# Sequence variants of a minibinder against a Dorea GGDEF domain-containing protein

The target is a GGDEF domain-containing protein from Dorea.

Target sequence: MRVFFYVKIYAFLSVSINHIEYFKGKYGILYTENILRKGVQILQESAKEDVKIRRVSENIFCFWLMEPVELELYIQQLKEAFRKKGEEEDLPFSSSIGAIYNNTIGKENIDELIDRCGKMRLLNEKHAEAEFSEGKMKML

Starting binder sequence: SPLEEIKEIIKEAKENGRKIVKEEYELDGQTFIAIFDENAVELGLPAAYVFFDNNQWYLAKRYPEGFSIIVPISEETAKFLLSQ

Predicted structure:
């Protein structure tokens, strides 16, 4: 058991890199790994000393924000970084995010916060993948 | 704030003669009440979700860019939003 007097978590984010199954199907696994690596670089560049990132699966990441930020602005800047990279690489590069302010006085179970954010991320992800599939069909 | 943004969306919709539509969703045993401006229902684009989890009401403001920000709200605020 760790002593926990220092962990003041201001906000949590659950982040997914979208369209991974599309990339695998169209371009193969090796190319998709390169896309994921570029996405990870964006995430790492967005993380300063006050942000901890943990990869929880192939394309899903959790962020712990240790200092107060304007959360909406922080997320919008992250989304803009993905959009810009997508333009540079000519790829449909995007992310889906669920976020929560942790302004309870240290009483919530951190797993509950992560789960809550993950569900909101998933709802946004489902919408993004549906819109993406519809867009592909219209192009054909 | 997320709450103020939702209140403004509701106010704007009503001022223009539009209704607020609610739909119930479930995900992994958790019930969410999606709140729509009626002109966004066909697009499947809720403005927010309201839900109750572990003795706490929450509001999740959804943003068109594909993210949501969750904030705790009082029971009074939840009832207000759900009555719209």
């Amino acid at each position: 058991m760790r002593v926990f007097f220092y962990v003041k978590i201001y906000a949590f984010l659950s982040v997914s890199i979208n369209h991974i199954e599309y990339f695998k199907g169209k371009y193969g696994i090796l190319y998709t790994e390169n896309i994921l690596r570029k996405g990870v670089q964006i995430l790492q560049e967005s993380a300063k000393e006050d942000v901890k990132i943990r990869r929880v699966s192939e394309n899903i990441f959790c962020f712990w924000l240790m200092e107060p930020v304007e959360l909406e602005l922080y997320i919008q800047q992250l989304k803009e970084a993905f959009r810009k990279k997508g333009e540079e690489e000519d790829l449909p590069f995007s992310s889906s995010i669920g976020a929560i302010y942790n302004n309870t006085i240290g009483k919530e179970n951190i797993d509950e916060l992560i789960d809550r954010c993950g569900k909101m991320r998933l709802l946004n992800e489902k919408h993004a993948e549906a819109e993406f599939s519809e867009g592909k069909m219209k192009m054909l | 704030s997320p709450l103020e943004e939702i209140k403004e969306i509701i106010k704007e919709a009503k001022e223009n003669g539009r209704k607020i539509v609610k739909e119930e969703y479930e995900l992994d045993g958790q019930t969410f009440i999606a709140i729509f401006d009626e002109n966004a229902v066909e697009l499947g684009l809720p403005a927010a979700y309201v839900f109750f989890d572990n003795n706490q009401w929450y509001l999740a403001k959804r943003y068109p860019e594909g993210f949501s920000i969750i904030v705790p709200i009082s029971e009074e605020t939840a009832k207000f939003l759900l009555s719209q």

All structures and binding outcomes described here are computational predictions, and none comes from an experiment.

## 1. Y58D

Y58D replaces binder Tyr58 in strand 4, which hydrogen-bonds to target Glu108 and Arg116 and lies against the arginine. The predicted consequence for complex formation is a loss, so the starting binder remains the parent sequence.

Asp58 forms a salt bridge with target Arg116, but the packing and the bond to Glu108 disappear. A charge pair appears to be a poor substitute for a broad ring here.

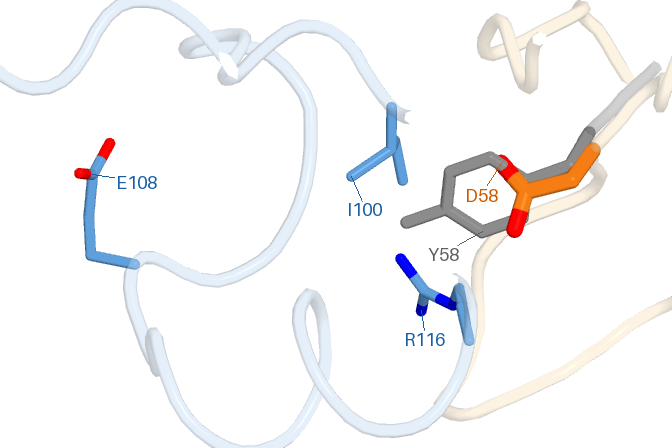
Y58D with target Ile100, Glu108 and Arg116; close-ups show the old side chain in gray, the new one in orange and target residues in blue. Only one of the repeated predictions is pictured each time, with dashes for its possible hydrogen bonds; some don't hold up in repeat predictions, and the text doesn't count them.

## 2. F67R

Binder Phe67, in strand 5, rests against target Glu72, Ile75, Gln76 and Ile97. F67R moves predicted binding sharply downward and is not kept.

Arg67 touches target Ile75 and Lys79 but not Ile97, and binder Gln30 and Phe32 lose contact with target Lys119. The likely cost is placing a positive charge in a partly hydrophobic site, next to a lysine.

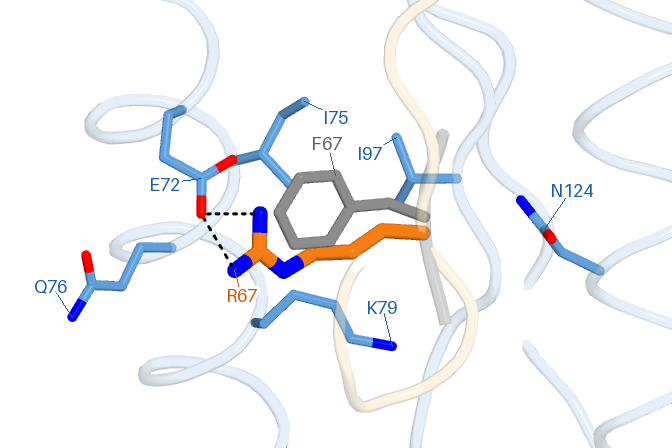
F67R with target Glu72, Ile75, Gln76, Lys79, Ile97 and Asn124.

## 3. L27Y and Y58I

L27Y alters a strand 1 leucine that contacts target Lys119, Leu122 and Leu123, while Y58I removes the tyrosine bonded to target Glu108 and Arg116. Introduced together, the edits severely compromise predicted affinity, and both are dropped.

The binder can no longer be placed reliably on the target, so new contacts cannot be assigned. Crowding by Tyr27 and loss of the ring at binder position 58 are both plausible causes.

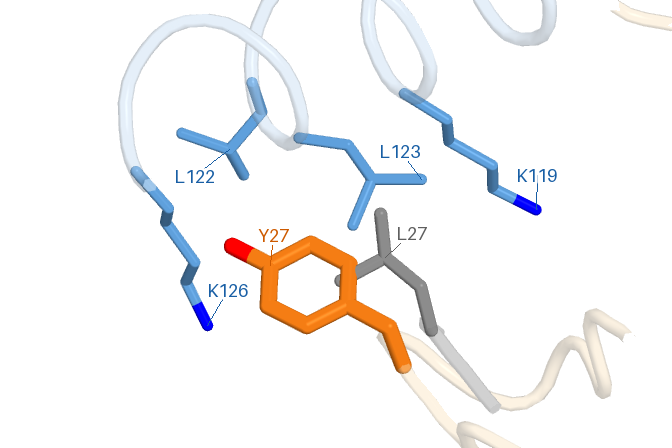
L27Y with target Lys119, Leu122, Leu123 and Lys126.

## 4. Y63F

Y63F removes the hydroxyl from binder Tyr63, a strand 4 residue lying against target Glu72. The variant's computed affinity is similar to that of the parent sequence, which is retained.

Phe63 makes the same contact, suggesting that the ring suffices in this setting.

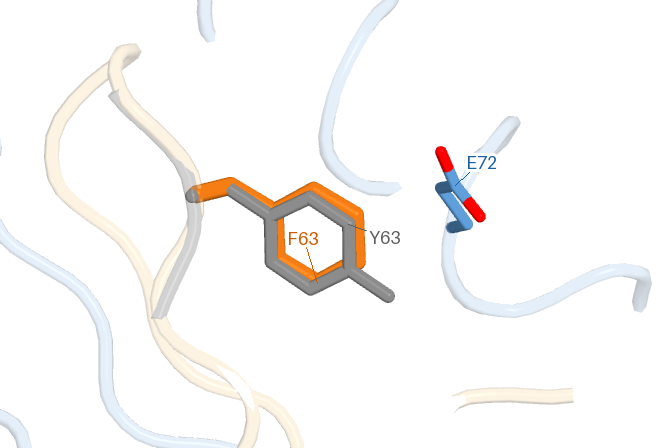
Y63F with target Glu72.

## 5. Q30D and N54D

Binder Gln30, in strand 2, touches target Lys119, and binder Asn54, in a loop, hydrogen-bonds to target Glu112. After Q30D and N54D, the binder is expected to roughly match the parent sequence in affinity. Neither edit is kept.

Asp30 gains a salt bridge with target Lys119, whereas Asp54 puts a negative charge near target Glu112. Attraction and repulsion may cancel, or both may be minor.

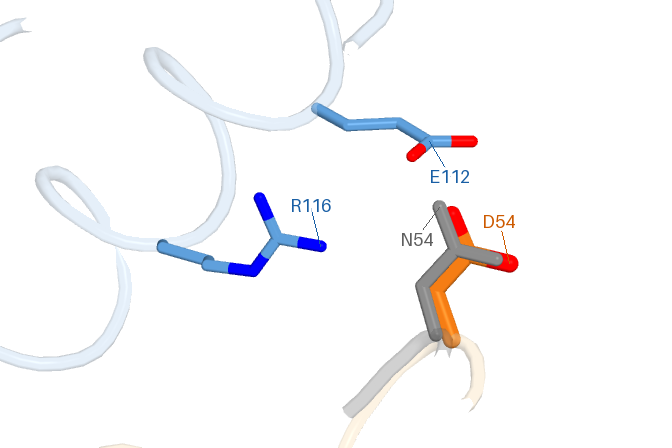
N54D with target Glu112 and Arg116.

## 6. F67E and I70E

Both edits fall in binder strand 5. Phe67 covers the target patch around Ile75 and Ile97; Ile70 pairs its backbone with target Ala99 and contacts Ala99, Ile100, Arg116, Cys117 and Met120. With F67E and I70E, the modelled complex seems far more loosely bound, and the parent sequence stands.

No dependable binding arrangement emerges. Burying carboxylates against largely nonpolar surface is probably too costly, although the share of each edit is unknown.

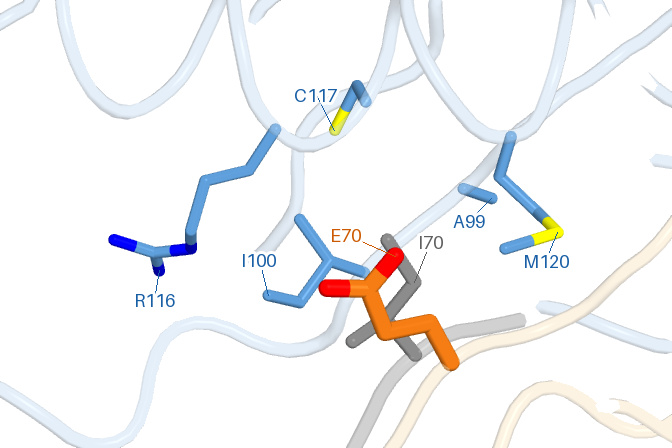
I70E with target Ala99, Ile100, Arg116, Cys117 and Met120.

## 7. R62L

R62L replaces binder Arg62 in strand 4, which only grazes target Asn124 and His127. The predicted effect on complex formation is a large loss, and the edit is discarded.

Leu62 remains marginally in touch with target Asn124, and binder Tyr49 gains contact with target Met120. These small changes do not explain a loss of this size.

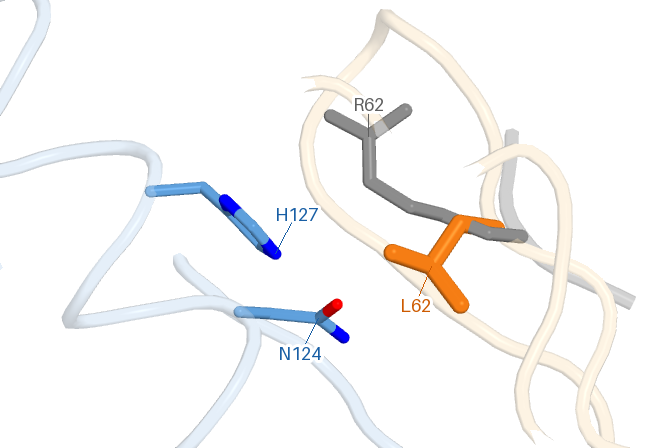
R62L with target Asn124 and His127.

## 8. D28S

Binder Asp28 sits in a loop, just within reach of target Lys119. D28S shifts predicted binding in neither direction and is not carried forward.

Ser28 is similarly peripheral, and binder Tyr49 again meets target Met120. The aspartate's charge seems to contribute little from this position.

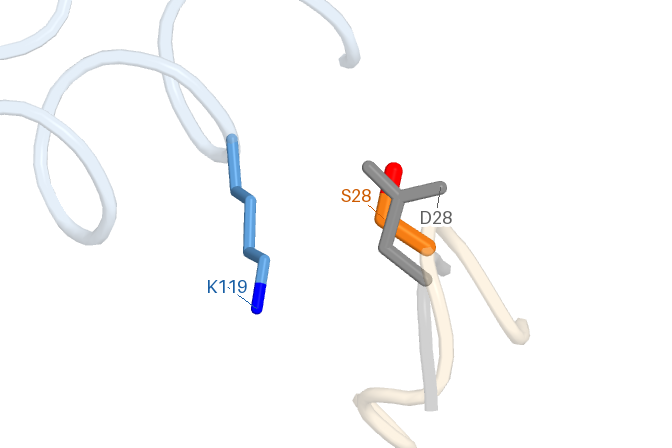
D28S with target Lys119.

## 9. Y58W and V71Y

Y58W enlarges the strand 4 ring that bonds to target Glu108 and Arg116, and V71Y replaces a strand 5 valine that scarcely reaches target Tyr101. Introduced into the binder, the pair improves predicted affinity, and this variant becomes the parent sequence.

Trp58 gives up the hydrogen bonds but spreads across target Ile100, Glu108 and Arg116, while Tyr71 settles against target Tyr101. Binder Asn54 and Glu65 gain hydrogen bonds to target Glu108 and Gln76, respectively. Binder Gly66 loses its backbone bond to target Ile97, and Phe67 its contact with target Glu72. Broader aromatic packing probably underlies the gain, but neither edit can be credited alone.

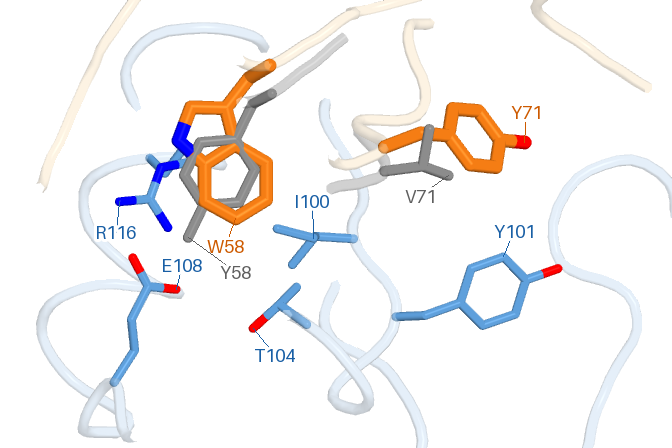
Y58W and V71Y with target Ile100, Tyr101, Thr104, Glu108 and Arg116.

## 10. E65A

E65A shortens binder Glu65, a loop residue that hydrogen-bonds to target Gln76 and engages target Lys79 through both packing and a backbone hydrogen bond. Computed affinity is lower than for the parent sequence, so Glu65 stays.

Ala65 keeps only the backbone bond, and binder Asn54 loses its bond to target Glu108. The long acidic side chain apparently suits this polar site beside a lysine.

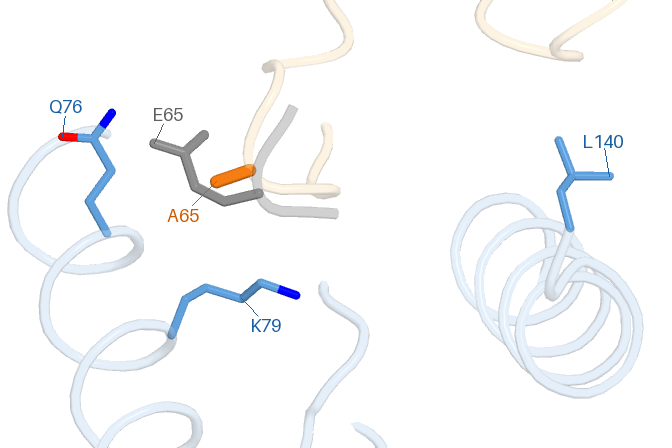
E65A with target Gln76, Lys79 and Leu140.

## 11. F67G

Binder Phe67 now lies against target Ile75, Gln76 and Ile97. After F67G, the binder is expected to lose affinity relative to the parent sequence, which is unchanged.

Gly67 makes only glancing contacts, and the links from binder Gln30 to target Lys119 and from binder Glu65 to target Gln76 are lost. As with arginine at this position, the hydrophobic patch is probably left poorly covered.

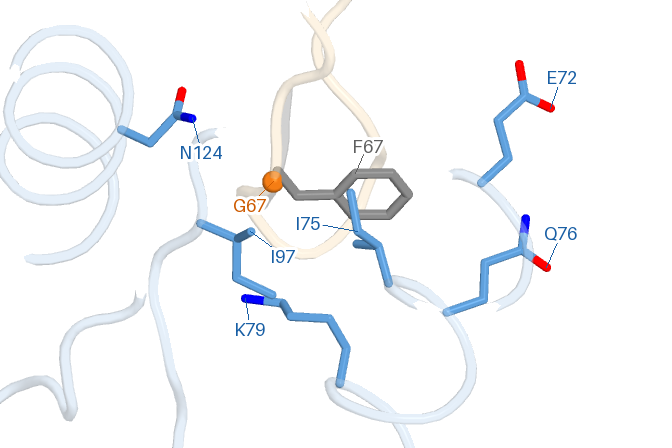
F67G with target Glu72, Ile75, Gln76, Lys79, Ile97 and Asn124.

## 12. G44Y

Binder Gly44, in a loop, makes a backbone hydrogen bond to target His127. With G44Y, the modelled complex seems about as tightly bound as before, and the edit is not adopted.

Tyr44 lies against target His127 and Ala130, but the hydrogen bond is gone. The added packing may simply offset that loss.

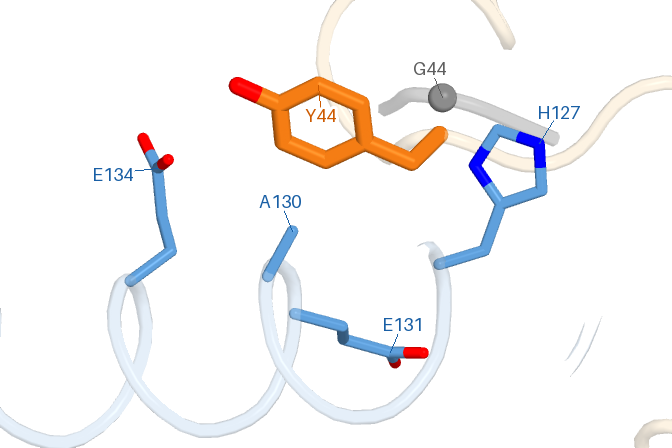
G44Y with target His127, Ala130, Glu131 and Glu134.

## 13. Y71F

Y71F takes the hydroxyl from binder Tyr71, the strand 5 partner of target Tyr101. The computed result for complex formation is a loss, so the tyrosine is retained.

Phe71 has no persistent target contact, and binder Asn54 no longer bonds to target Glu108. The hydroxyl may help seat the ring, although no hydrogen bond from it to the target is evident.

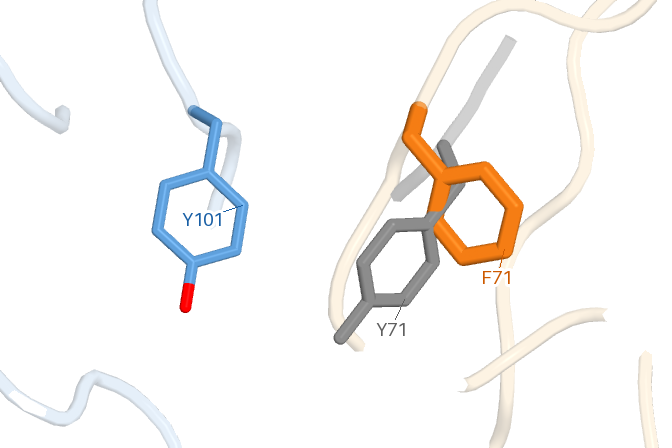
Y71F with target Tyr101.

## 14. P46A

Binder Pro46 lies in a loop, against target His127. P46A moves predicted binding upward and enters the parent sequence.

Ala46 makes no lasting target contact, but the surrounding interface shifts. Binder Leu27 reaches target Lys126, binder Arg62 meets target His127, and binder Gly66 recovers its backbone bond to target Ile97. Binder Leu27 and Phe32 leave target Lys119, and binder Gly44 loses its bond to target His127. Removing the rigid proline may let the binder settle more favorably.

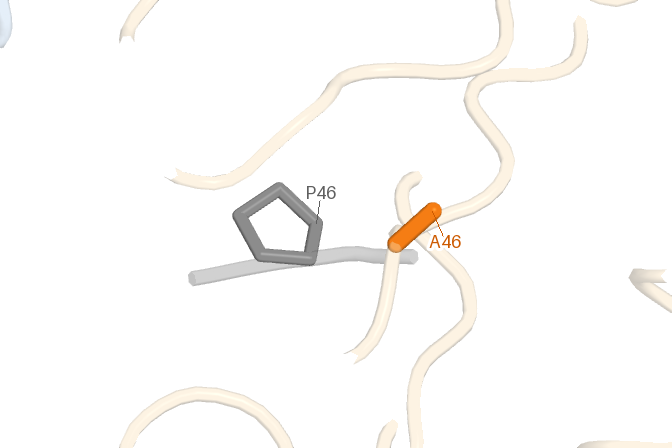
P46A, with the old binder superimposed on the new pose and no target residue near enough to draw.

## 15. I6F and E24R

I6F in helix 1 and E24R in strand 1 change binder residues that have no sustained contact with the target. Together they give an improved predicted affinity, and both join the parent sequence.

Neither new side chain engages the target. Binder Pro72 gains contact with target Ile105, while binder Ile70 loses contact with target Cys117. The contacts do not account for the gain; an indirect effect through the binder's fold or charge is possible.

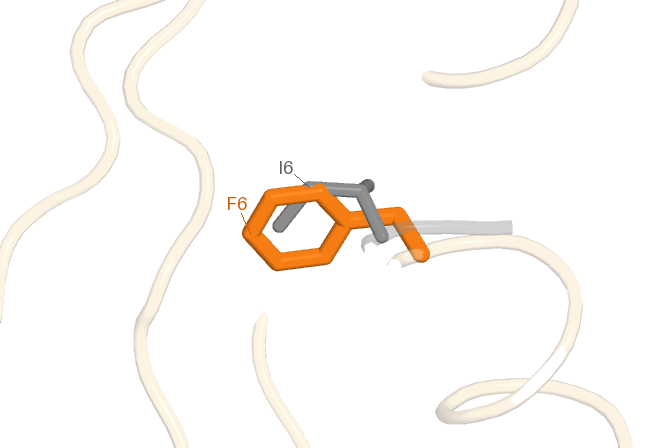
I6F, with no target residue near enough to draw.

## 16. N54Y and Y71K

N54Y replaces the loop asparagine that hydrogen-bonds to target Glu108, and Y71K removes the ring resting on target Tyr101. The variant's computed affinity is far lower than that of the parent sequence, and neither edit is kept.

Tyr54 lies against target Glu112, while Lys71 finds no steady partner. Binder Tyr25 and Ile69 gain contacts, but binder Asp53 approaches the like-charged target Asp115, and binder Arg62 and Pro72 part from target Leu140 and Ile105, respectively. Given the Y71F result, losing Tyr71 probably contributes, though N54Y may as well.

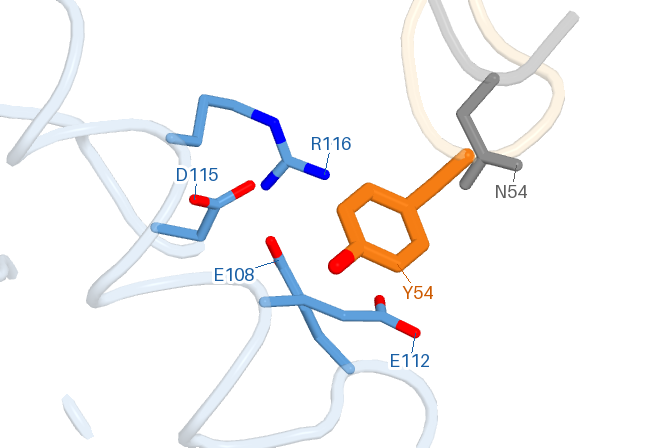
N54Y with target Glu108, Glu112, Asp115 and Arg116.

## 17. R62V

Binder Arg62 now hydrogen-bonds to target Asn124 and the backbone of Met139, and lies against target His127 and Leu140. After R62V, a large loss in affinity is predicted relative to the parent sequence, so the arginine remains.

Val62 only brushes target Asn124, and binder Phe36, Ala40 and Ala47 all lose contact with target Leu140. Arginine appears to help hold the target's C-terminus here. Both valine and leucine lack its reach and hydrogen-bond donors, which may be why both fare poorly.

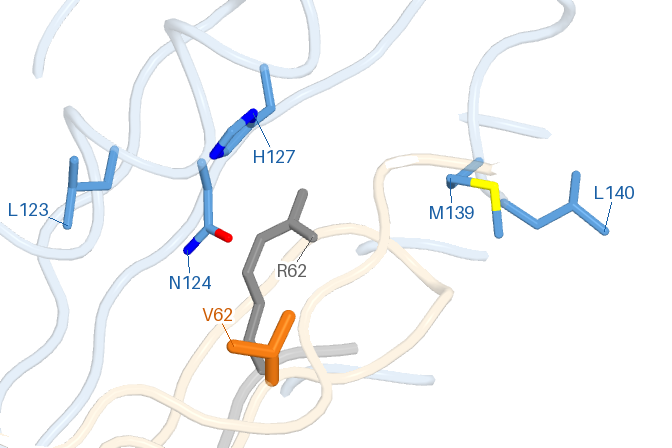
R62V with target Leu123, Asn124, His127, Met139 and Leu140.

## 18. E65Q and F67L

Binder loop residue Glu65 makes a backbone hydrogen bond to target Lys79, and Phe67 in strand 5 covers target Ile75, Gln76 and Ile97. With E65Q and F67L, the modelled complex seems much more loosely bound, and both edits are dropped.

Gln65 preserves the backbone bond, but Leu67 reaches only target Ile75. New hydrogen bonds from binder Asn54 to target Glu112 and from binder Gly66 to target Asn124 do not compensate. Reduced hydrophobic coverage and loss of the charge near target Lys79 could each contribute.

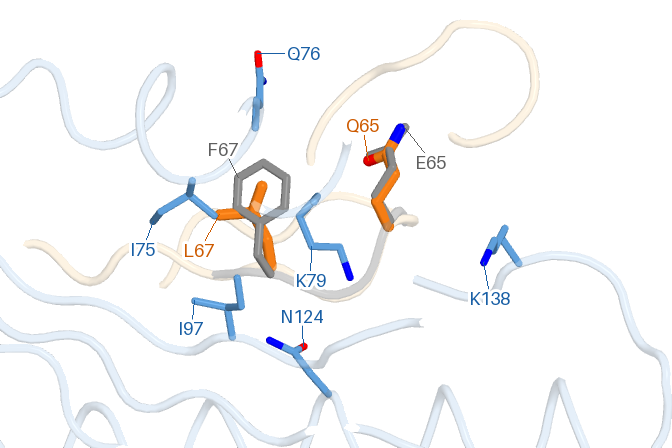
F67L and E65Q with target Ile75, Gln76, Lys79, Ile97, Asn124 and Lys138.

## 19. Y25H

Y25H replaces binder Tyr25, which leans on target His127 from strand 1. The edit makes no appreciable difference to predicted complex formation and is not retained.

His25 only skims target His127 and Leu140, and binder Phe32 and Ala40 lose contact with target Leu123 and Leu140, respectively. These particular contacts seem to carry little weight.

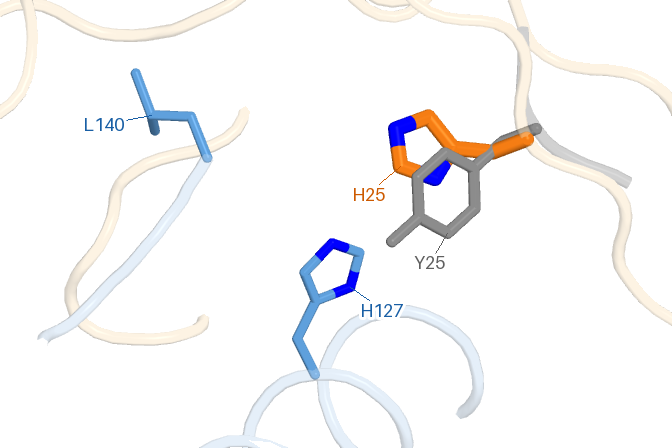
Y25H with target His127 and Leu140.

## Final design and target preferences

The best design is variant 15, which carries I6F, E24R, P46A, Y58W and V71Y. It is predicted to bind far better than the starting binder, and its interface is modelled with confidence.

Final binder sequence: SPLEEFKEIIKEAKENGRKIVKERYELDGQTFIAIFDENAVELGLAAAYVFFDNNQWWLAKRYPEGFSIIYPISEETAKFLLSQ

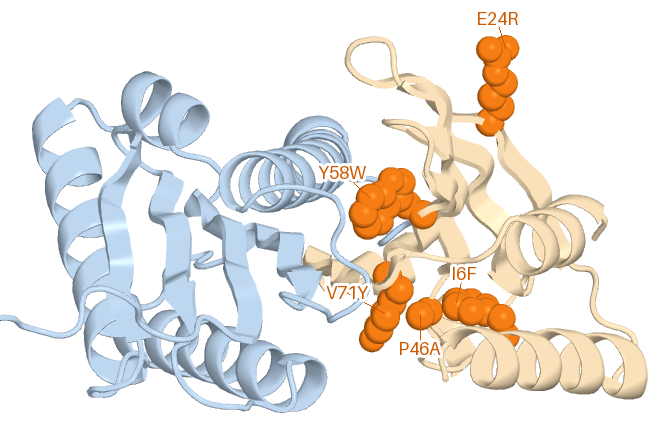
The final complex, with the target in pale blue, the binder in pale orange and side chains that differ from the start as orange spheres.

The predictions favor a binder whose strand 5 pairs with the target's strand, through backbone bonds from binder Gly66, Ser68 and Ile70 to target Ile97 and Ala99. Nonpolar side chains flank this pairing. Phenylalanine at binder position 67 covers target Ile75 and Ile97, and isoleucine at 70 meets target Ile100 and Met120, although the latter is never edited alone.

Around this core, the predictions favor arginine at binder position 62 for target Asn124 and the C-terminus, glutamate at 65 near target Lys79, and tyrosine at 71 against target Tyr101. A large aromatic at 58 suits target Glu108 and Arg116. Alanine is preferred to proline at 46, and Phe6 with Arg24 appears to help indirectly. Binder positions 25, 28, 44 and 63 tolerate the edits tried.

The predictions disfavor charged or smaller residues at binder position 67, aliphatic replacements for Arg62, aspartate at 58 and removal of the Tyr71 hydroxyl. Neither variant in which an edited residue forms a new salt bridge improves predicted binding, which suggests that this target rewards aromatic coverage and well-placed polar groups more than added charge pairs.